# Fitting a minibinder to a leucine patch with a charged rim

This site asks a binder to cover nonpolar surface while accommodating the polar groups around it. The target is a cytoplasmic protein from Pseudomonadota, and its largely helical site sets leucines, isoleucine and proline beside acidic side chains, an asparagine and an arginine. The starting design, a 63-residue minibinder, meets it with two helices.

Target sequence: MEIPDLERLVTLTMPFGKYKGRLISDLPGHYLNWMAREGFPRGEIGRLLALMHEIDHNGLRDLLEPLSKRGQNQSGATATVNHTGSPRRSGGDRRS

Starting binder sequence: SEEDEILKLYSERIEKKIKKLTPETFASAAKILLLIIRKVFSDNPKIKRYLKNKLIERYKELQ

In silico complex, binder last:
């Protein structure tokens, strides 16, 4: 379990299944519980789902919110296809 | 600043989670909390040390 896995939970989307396209950190707890009972997939996606399930099971899900919320402000809501993402943060905007 | 305020609120959220840990959840939850602390406060060694010490304090309370 590594630090980059936390960032991936709030940036990567589910690649298949009922919630395809939803951020891994936004998957419902009942869906994570179901996968835990059936067995998580192999590979990186399975590790991320298992981590998300553990976070949710320990009541720590809300700690991921600041990571996703600030990332959304930086990259825009939909970085899927076009370049219209909000330049407000312009990818690389800093304010410290 | 806004970033400093966000970090302060985040550290308070983490501390509240630490205070609610139970003997049954400590090992699993503390591992996750340490990962989050390292990610969020990579440039804030005093805050990292403070939160790590709170985990140690909670561990001792649960013994």
């Amino acid at each position: 379990m590594e630090i980059p896995d936390l960032e991936r939970l709030v940036t990567l989307t589910m690649p298949f299944g009922k919630y395809k396209g939803r951020l891994i950190s936004d998957l419902p707890g009942h869906y994570l519980n179901w996968m835990a009972r059936e067995g998580f997939p192999r590979g990186e996606i399975g590790r991320l789902l298992a981590l998300m399930h553990e976070i949710d099971h320990n009541g720590l899900r809300d700690l991921l919110e600041p990571l996703s919320k600030r990332g959304q402000n930086q990259s825009g809501a939909t970085a899927t296809v076009n370049h219209t993402g909000s330049p407000r943060r312009s990818g690389g905007d800093r304010r410290s | 600043s806004e970033e400093d305020e966000i970090l302060k609120l985040y550290s308070e959220r983490i501390e509240k989670k630490i205070k609610k840990l139970t003997p049954e959840t400590f090992a699993s939850a503390a591992k996750i909390l340490l990962l989050i602390i390292r990610k969020v406060f990579s440039d804030n060694p005093k805050i990292k040390r403070y939160l790590k010490n709170k985990l140690i304090e909670r561990y001792k309370e649960l013994q």

All structures and binding effects described here are inferred by computation, and none is measured. Each trial alters the reference, meaning the best design so far, and is judged against it. Substitutions are always in the binder.

## Trial 1: K17W and A29H

In helix 1, binder K17 forms a salt bridge with target D62, hydrogen-bonds to the backbone of target G59 and lies against target L60 and L63. In helix 2, binder A29 rests on target N58.

The pair comes out far behind in the prediction. No reliable bound arrangement emerges. Lost lysine interactions and crowding by the larger rings are both plausible causes.

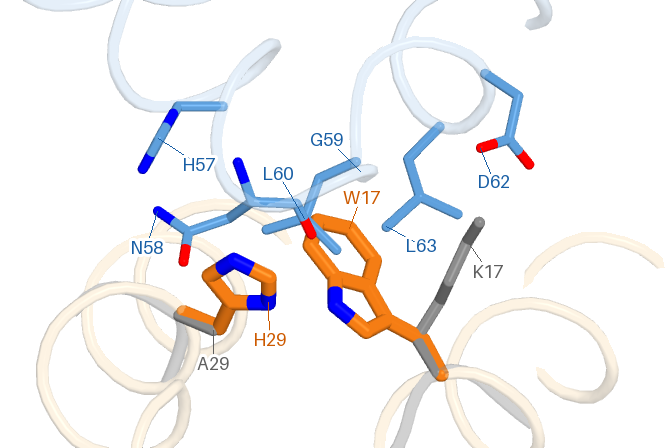
K17W and A29H laid onto the reference pose near target N58, G59, L60, D62 and L63, with old side chains gray, new ones orange and target residues blue. Throughout, dashed lines are the polar contacts of just the one model drawn; the discussion ignores those that don't recur across predictions.

## Trial 2: T25Q

Binder T25, in helix 2, only grazes target N58.

The substitution is predicted to be advantageous and enters the reference. Q25 also makes only marginal contact here, so the contacts do not explain the gain. Later models of the reference show it hydrogen-bonding to target N58, which suggests that the longer amide has useful reach.

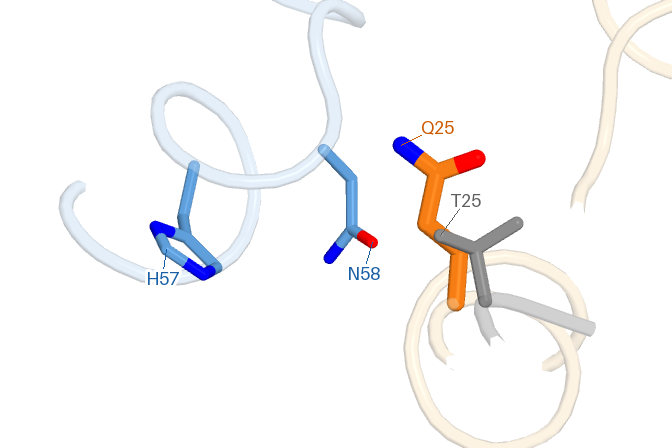
T25Q beside target H57 and N58.

## Trial 3: Y10F and K39D

Binder Y10, in helix 1, touches target P66 and hydrogen-bonds to the backbone of target L63. Binder K39, in helix 2, lies along target I3 and E7, forming a salt bridge with the latter.

This variant outperforms the reference in silico, and both substitutions are carried forward. F10 sits against target L63 and P66, while the D39 backbone hydrogen-bonds to target R70. Binder R13 gains a salt bridge to target D62, and binder V40 settles against target P66 and L67, as several contacts with the target's N-terminus disappear. A closer fit around target P66 may be responsible, but neither substitution can be credited alone.

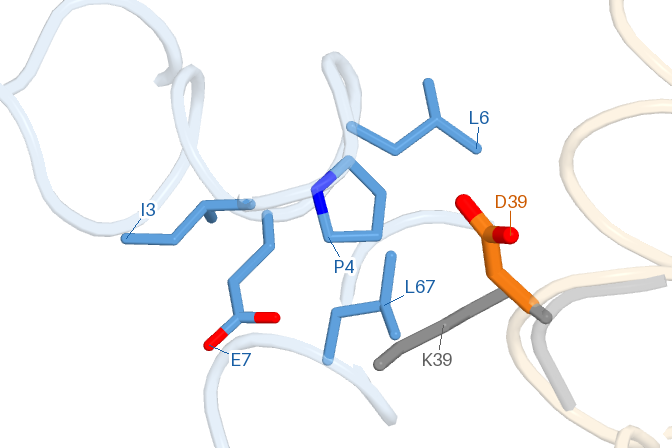
K39D with target I3, P4, L6, E7 and L67.

## Trial 4: R13P and L33I

Binder R13, in helix 1, pairs with target D62 and E65 and leans on target L63. Binder L33, in helix 2, contacts target L60.

The calculation strongly disfavors the combination. I33 still meets target L60, but P13 makes no salt bridges and scarcely reaches target L63. Binder F10 loses target L63, and binder K17 loses its bridge to target D62. Proline may distort helix 1 besides removing a charge, although L33I could contribute.

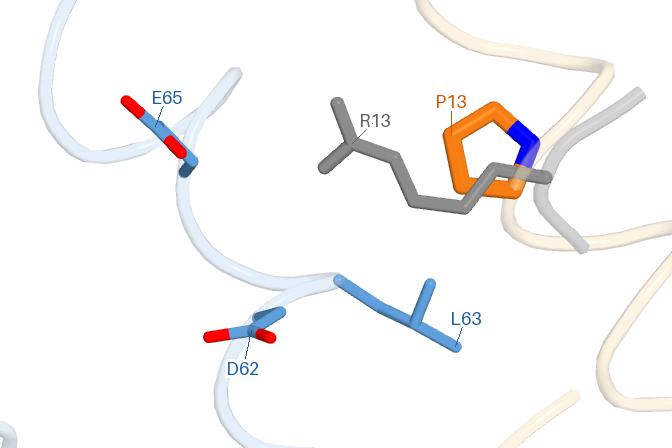
R13P facing target D62, L63 and E65.

## Trial 5: I14T and A29S

Binder I14, in helix 1, rests against target L63, and binder A29 against target N58.

Together the substitutions are expected to reduce affinity sharply. S29 keeps its contact, whereas T14 hardly reaches the leucine. New contacts elsewhere, including a salt bridge from binder E3 to target R70, accompany losses such as the bridge from binder R13 to target E65. Poorer nonpolar coverage of target L63 is a likely cost, though the serine's effect is not isolated.

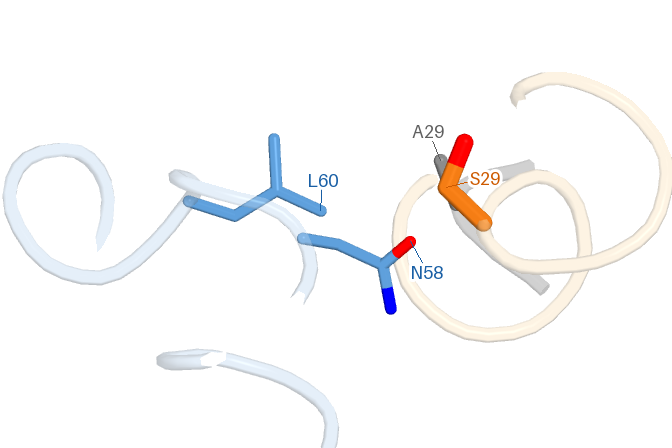
A29S next to target N58 and L60.

## Trial 6: I36F and V40Q

In helix 2, binder I36 contacts target L6 and L63. Binder V40 covers target P66 and L67, and its backbone hydrogen-bonds to target R70.

The variant underperforms badly in silico. F36 extends its contacts to target I55 and L64. Q40 retains target L67 and hydrogen-bonds to target R70 but leaves target P66, and binder D39 loses its backbone bond. The added contacts may reflect crowding, or may fail to repay the placement of a polar amide on nonpolar surface.

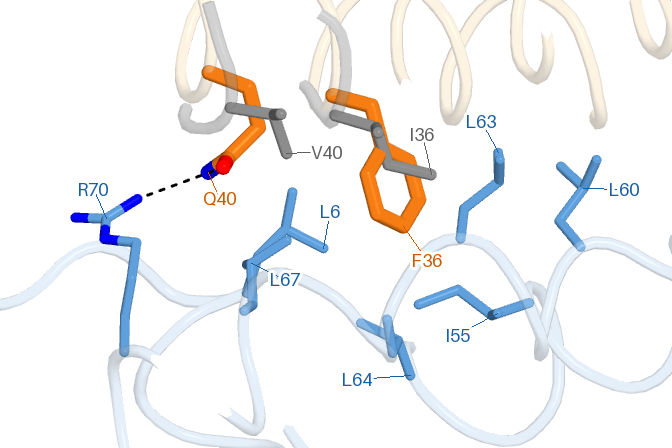
I36F and V40Q among target L6, I55, L60, L63, L64, L67 and R70.

## Trial 7: I36W and V40Y

Aromatic rings replace binder I36, which touches target L6 and L63, and binder V40, which touches target P66 and L67.

The change is predicted to be severely damaging. The binder cannot be placed with confidence, so no new contacts can be assigned. The rings plausibly need more room than this part of the interface offers.

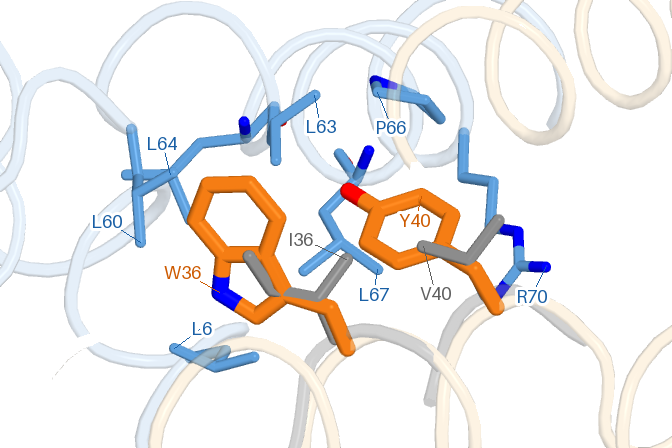
I36W and V40Y superimposed on the reference pose near target L6, L63, P66, L67 and R70.

## Trial 8: F10R

The ring of binder F10 lies across target L63 and P66.

Arginine comes out behind in the prediction. R10 keeps target P66 but loses target L63 and brings its charge close to target K69. Binder R13 also loses its bridge to target D62. Repulsion and reduced nonpolar contact probably both matter, despite the acidic residues nearby.

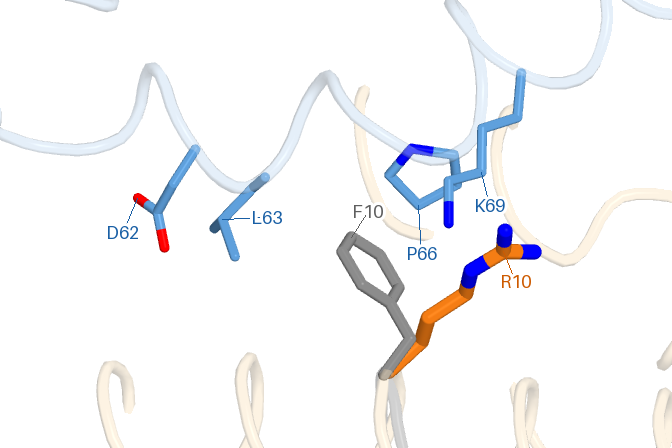
F10R with target D62, L63, P66 and K69.

## Trial 9: R13H

Binder R13 forms salt bridges with target D62 and E65 while touching target L63.

This single substitution is expected to reduce affinity greatly. H13 still touches the leucine and hydrogen-bonds to target D62, but the salt bridges are gone. Histidine is shorter and mostly neutral, so the position appears to need reach and positive charge.

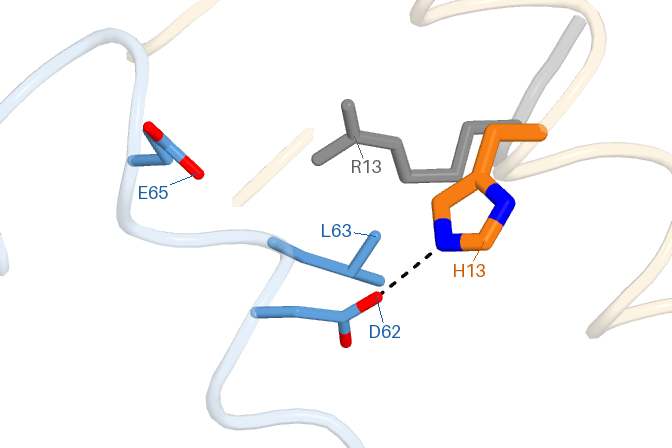
R13H opposite target D62, L63 and E65.

## Trial 10: E12K and K16A

Binder E12 and K16 lie in helix 1 and have no persistent contact with the target.

The pair is predicted to be tolerated, finishing about level, and the reference is unchanged. Neither new residue engages the target, which probably explains the indifference. Binder R13 slips off target L63 without evident cost, suggesting that its salt bridges matter more than this contact.

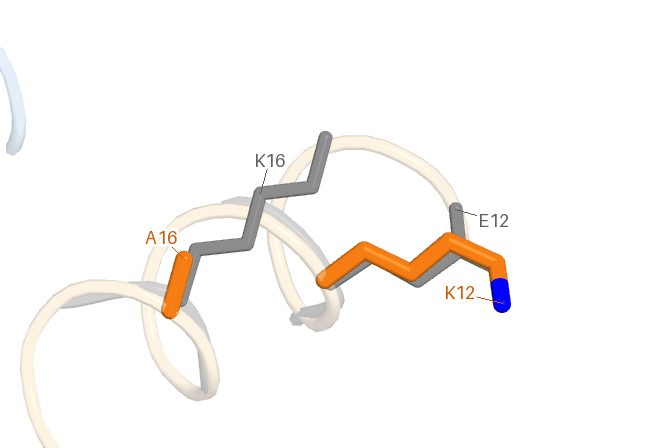
E12K and K16A, with no target residue close enough to be drawn.

## Trial 11: K17E and Q25N

Binder K17 engages target D62, the G59 backbone, L60 and L63. Binder Q25 hydrogen-bonds to target N58.

The variant is heavily disfavored by the calculation. E17 keeps the leucine contacts but loses the polar ones, and the shorter N25 only brushes target N58. Binder R13 also loses its hold on target D62 and L63. A carboxylate near target D62 is a likely liability, though the shortened amide may share the blame.

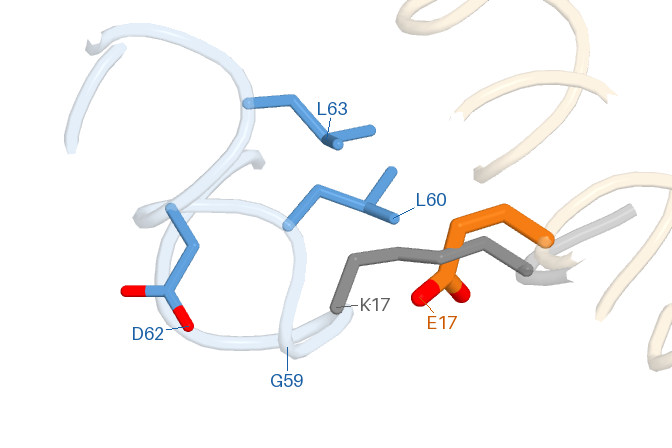
K17E beside target G59, L60, D62 and L63.

## Trial 12: I14R

Binder I14 presents a branched hydrocarbon to target L63.

With arginine there, the design falls far behind in the prediction. No dependable pose is found. A long, charged side chain presumably suits this leucine poorly, consistent with the result for the variant carrying polar T14.

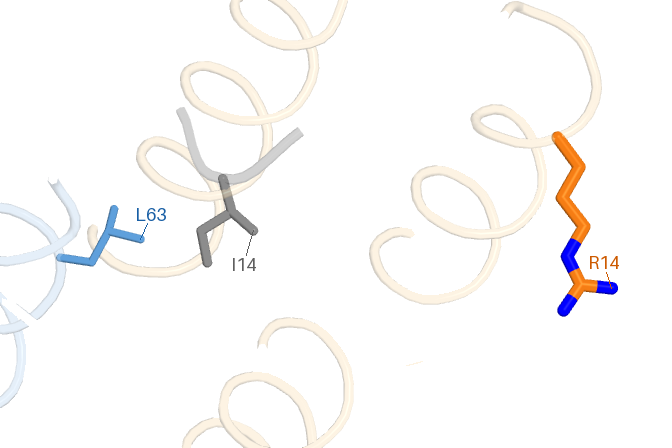
I14R laid onto the reference pose beside target L63.

## Trial 13: D39S

Binder D39 hydrogen-bonds to target R70 through its backbone.

Serine underperforms in silico. The backbone bond survives, S39 touches target I3, and binder K31 and L35 regain contacts at the target's N-terminus. However, binder I36 loses target L6, and binder Q25 loses its bond to target N58. Aspartate may help position the helix, perhaps through attraction to target R70, although no salt bridge is modelled.

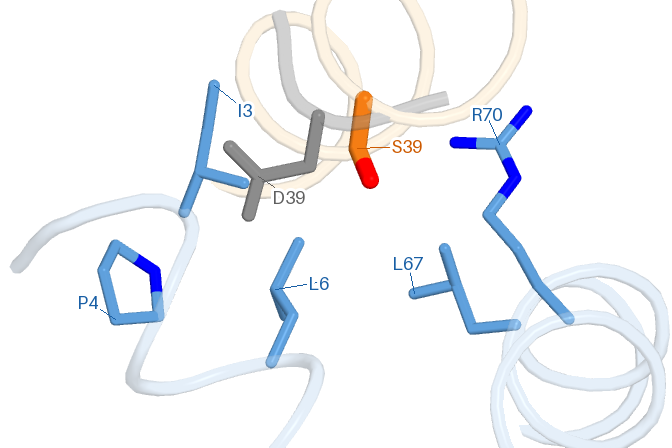
D39S with target I3, P4, L6, L67 and R70.

## Trial 14: R13P and Q25A

Binder R13 bridges target D62 and E65, and binder Q25 hydrogen-bonds to target N58.

The substitutions are predicted to be damaging. P13 and A25 barely reach target L63 and N58, respectively, and binder F10 again loses target L63. Missing salt bridges and a disturbed helix are likely costs. The contacts do not clearly explain why the setback is smaller than in trial 4.

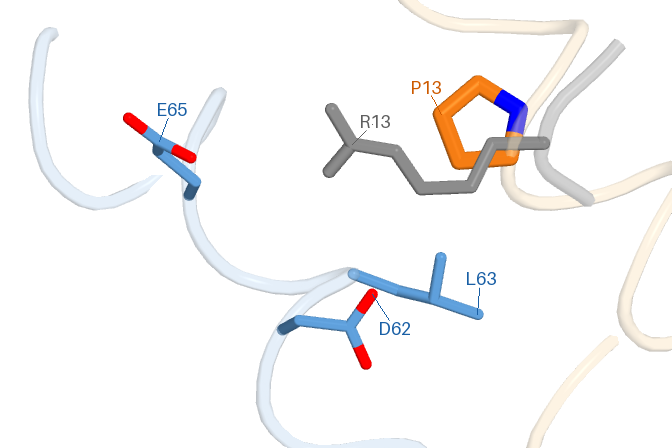
R13P near target D62, L63 and E65.

## Trial 15: K17I and I36V

Binder K17 combines leucine contacts with polar bonds to target G59 and D62. Binder I36 spans target L6 and L63.

A large reduction in affinity is expected. Both new residues keep the nonpolar partners of their predecessors, but I17 cannot make lysine's polar bonds, and binder R13 and I14 draw away from target L63. Nonpolar contact alone seems insufficient at position 17, though the smaller V36 may also contribute.

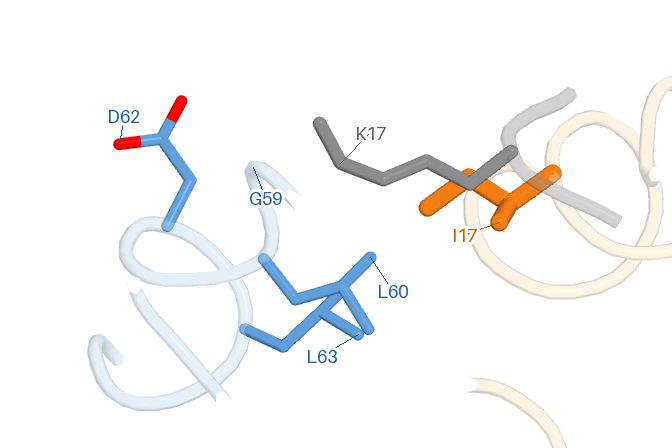
K17I against target G59, L60, D62 and L63.

## Trial 16: D4E and L35M

Binder D4, in helix 1, has no lasting target contact. Binder L35, in helix 2, rests on target L6.

The calculation favors this pair, and both join the reference. E4 makes no steady contact either, and M35 touches the same leucine, so the contacts leave the gain unexplained. Flexible methionine may fit better, and glutamate generally suits helices better than aspartate, but neither effect is isolated.

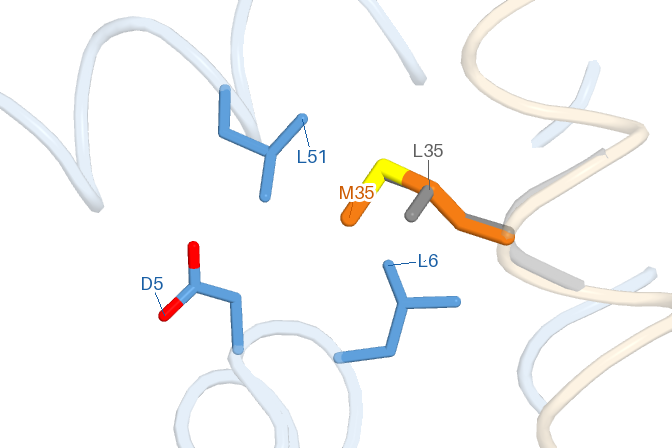
L35M near target D5, L6 and L51.

## Trial 17: K17G

Binder K17 lays its hydrocarbon stem on target L60 and L63 and offers its charged tip to target D62 and the G59 backbone.

Glycine is predicted to be highly damaging. The model yields no trustworthy complex. Removing the side chain eliminates its interactions and probably loosens helix 1 as well.

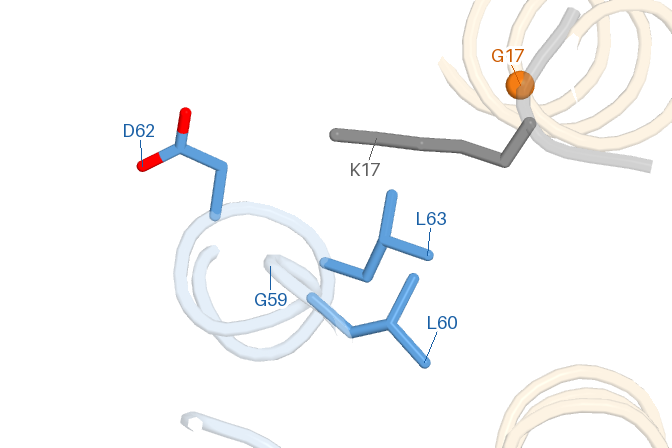
K17G overlaid on the reference pose with target G59, L60, D62 and L63.

## Trial 18: K17E and D39P

Binder K17 pairs with target D62 alongside target G59, L60 and L63. In the current reference, binder D39 touches target L67 and bonds through its backbone to target R70.

The variant comes out far behind in the prediction. Its placement is too uncertain to assign contacts. Charge reversal near target D62 and a proline in helix 2 could each be responsible.

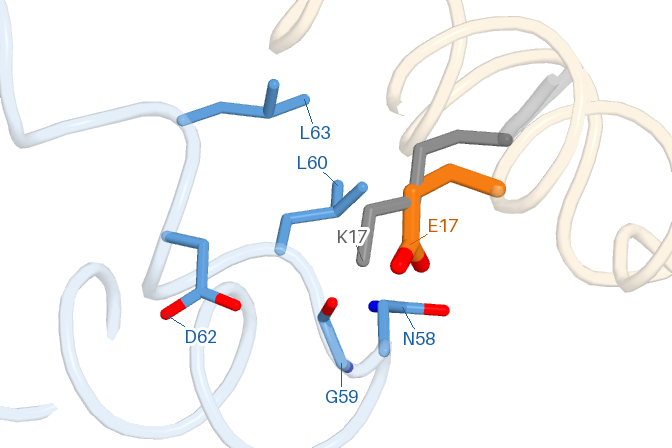
K17E laid onto the reference pose near target N58, G59, L60, D62 and L63.

## The best design and what the target wants

The best design is the reference set in trial 16. It carries D4E, Y10F, T25Q, L35M and K39D, comes out far ahead of the start in the prediction, and has a confidently modelled interface.

Final binder sequence: SEEEEILKLFSERIEKKIKKLTPEQFASAAKILLMIIRDVFSDNPKIKRYLKNKLIERYKELQ

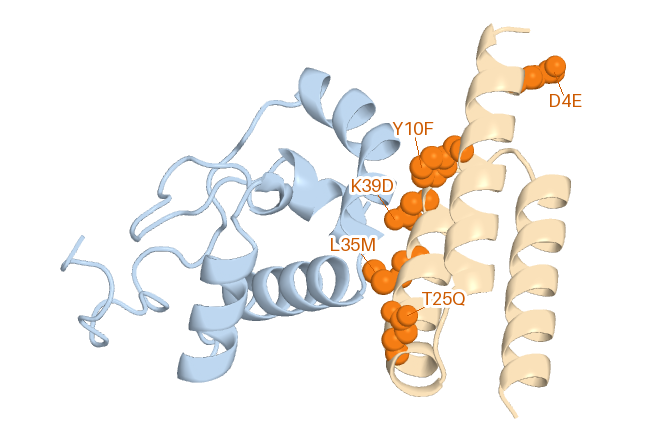
The whole final complex, with the target pale blue, the binder pale orange and side chains that differ from the start as orange spheres.

On binder helix 1, the predictions favor nonpolar cover for target L63 from F10 and I14, together with long, positive side chains at positions 13 and 17. Binder R13 pairs with target D62 and E65, while binder K17 serves target D62, the G59 backbone and the neighboring leucines. Placement matters, since arginine is disfavored at positions 10 and 14.

On helix 2, the favored design uses moderately sized nonpolar side chains: I32 and L33 on target L60, M35 on target L6, I36 on target L6 and L63, and V40 on target P66 and L67. Aspartate is preferred to serine at position 39. Binder Q25, S28 and K31 supply polar partners for target N58 and E54 around the small A29, although positions 28, 31 and 32 are never varied.

The predictions argue against removing the positive charge at 13 or 17, or putting polar groups at 14. Variants with proline or glycine in the contacting helices also fare poorly, as do those with bulky replacements at both 36 and 40. Where substitutions are tested only in pairs, the preference at each position remains tentative.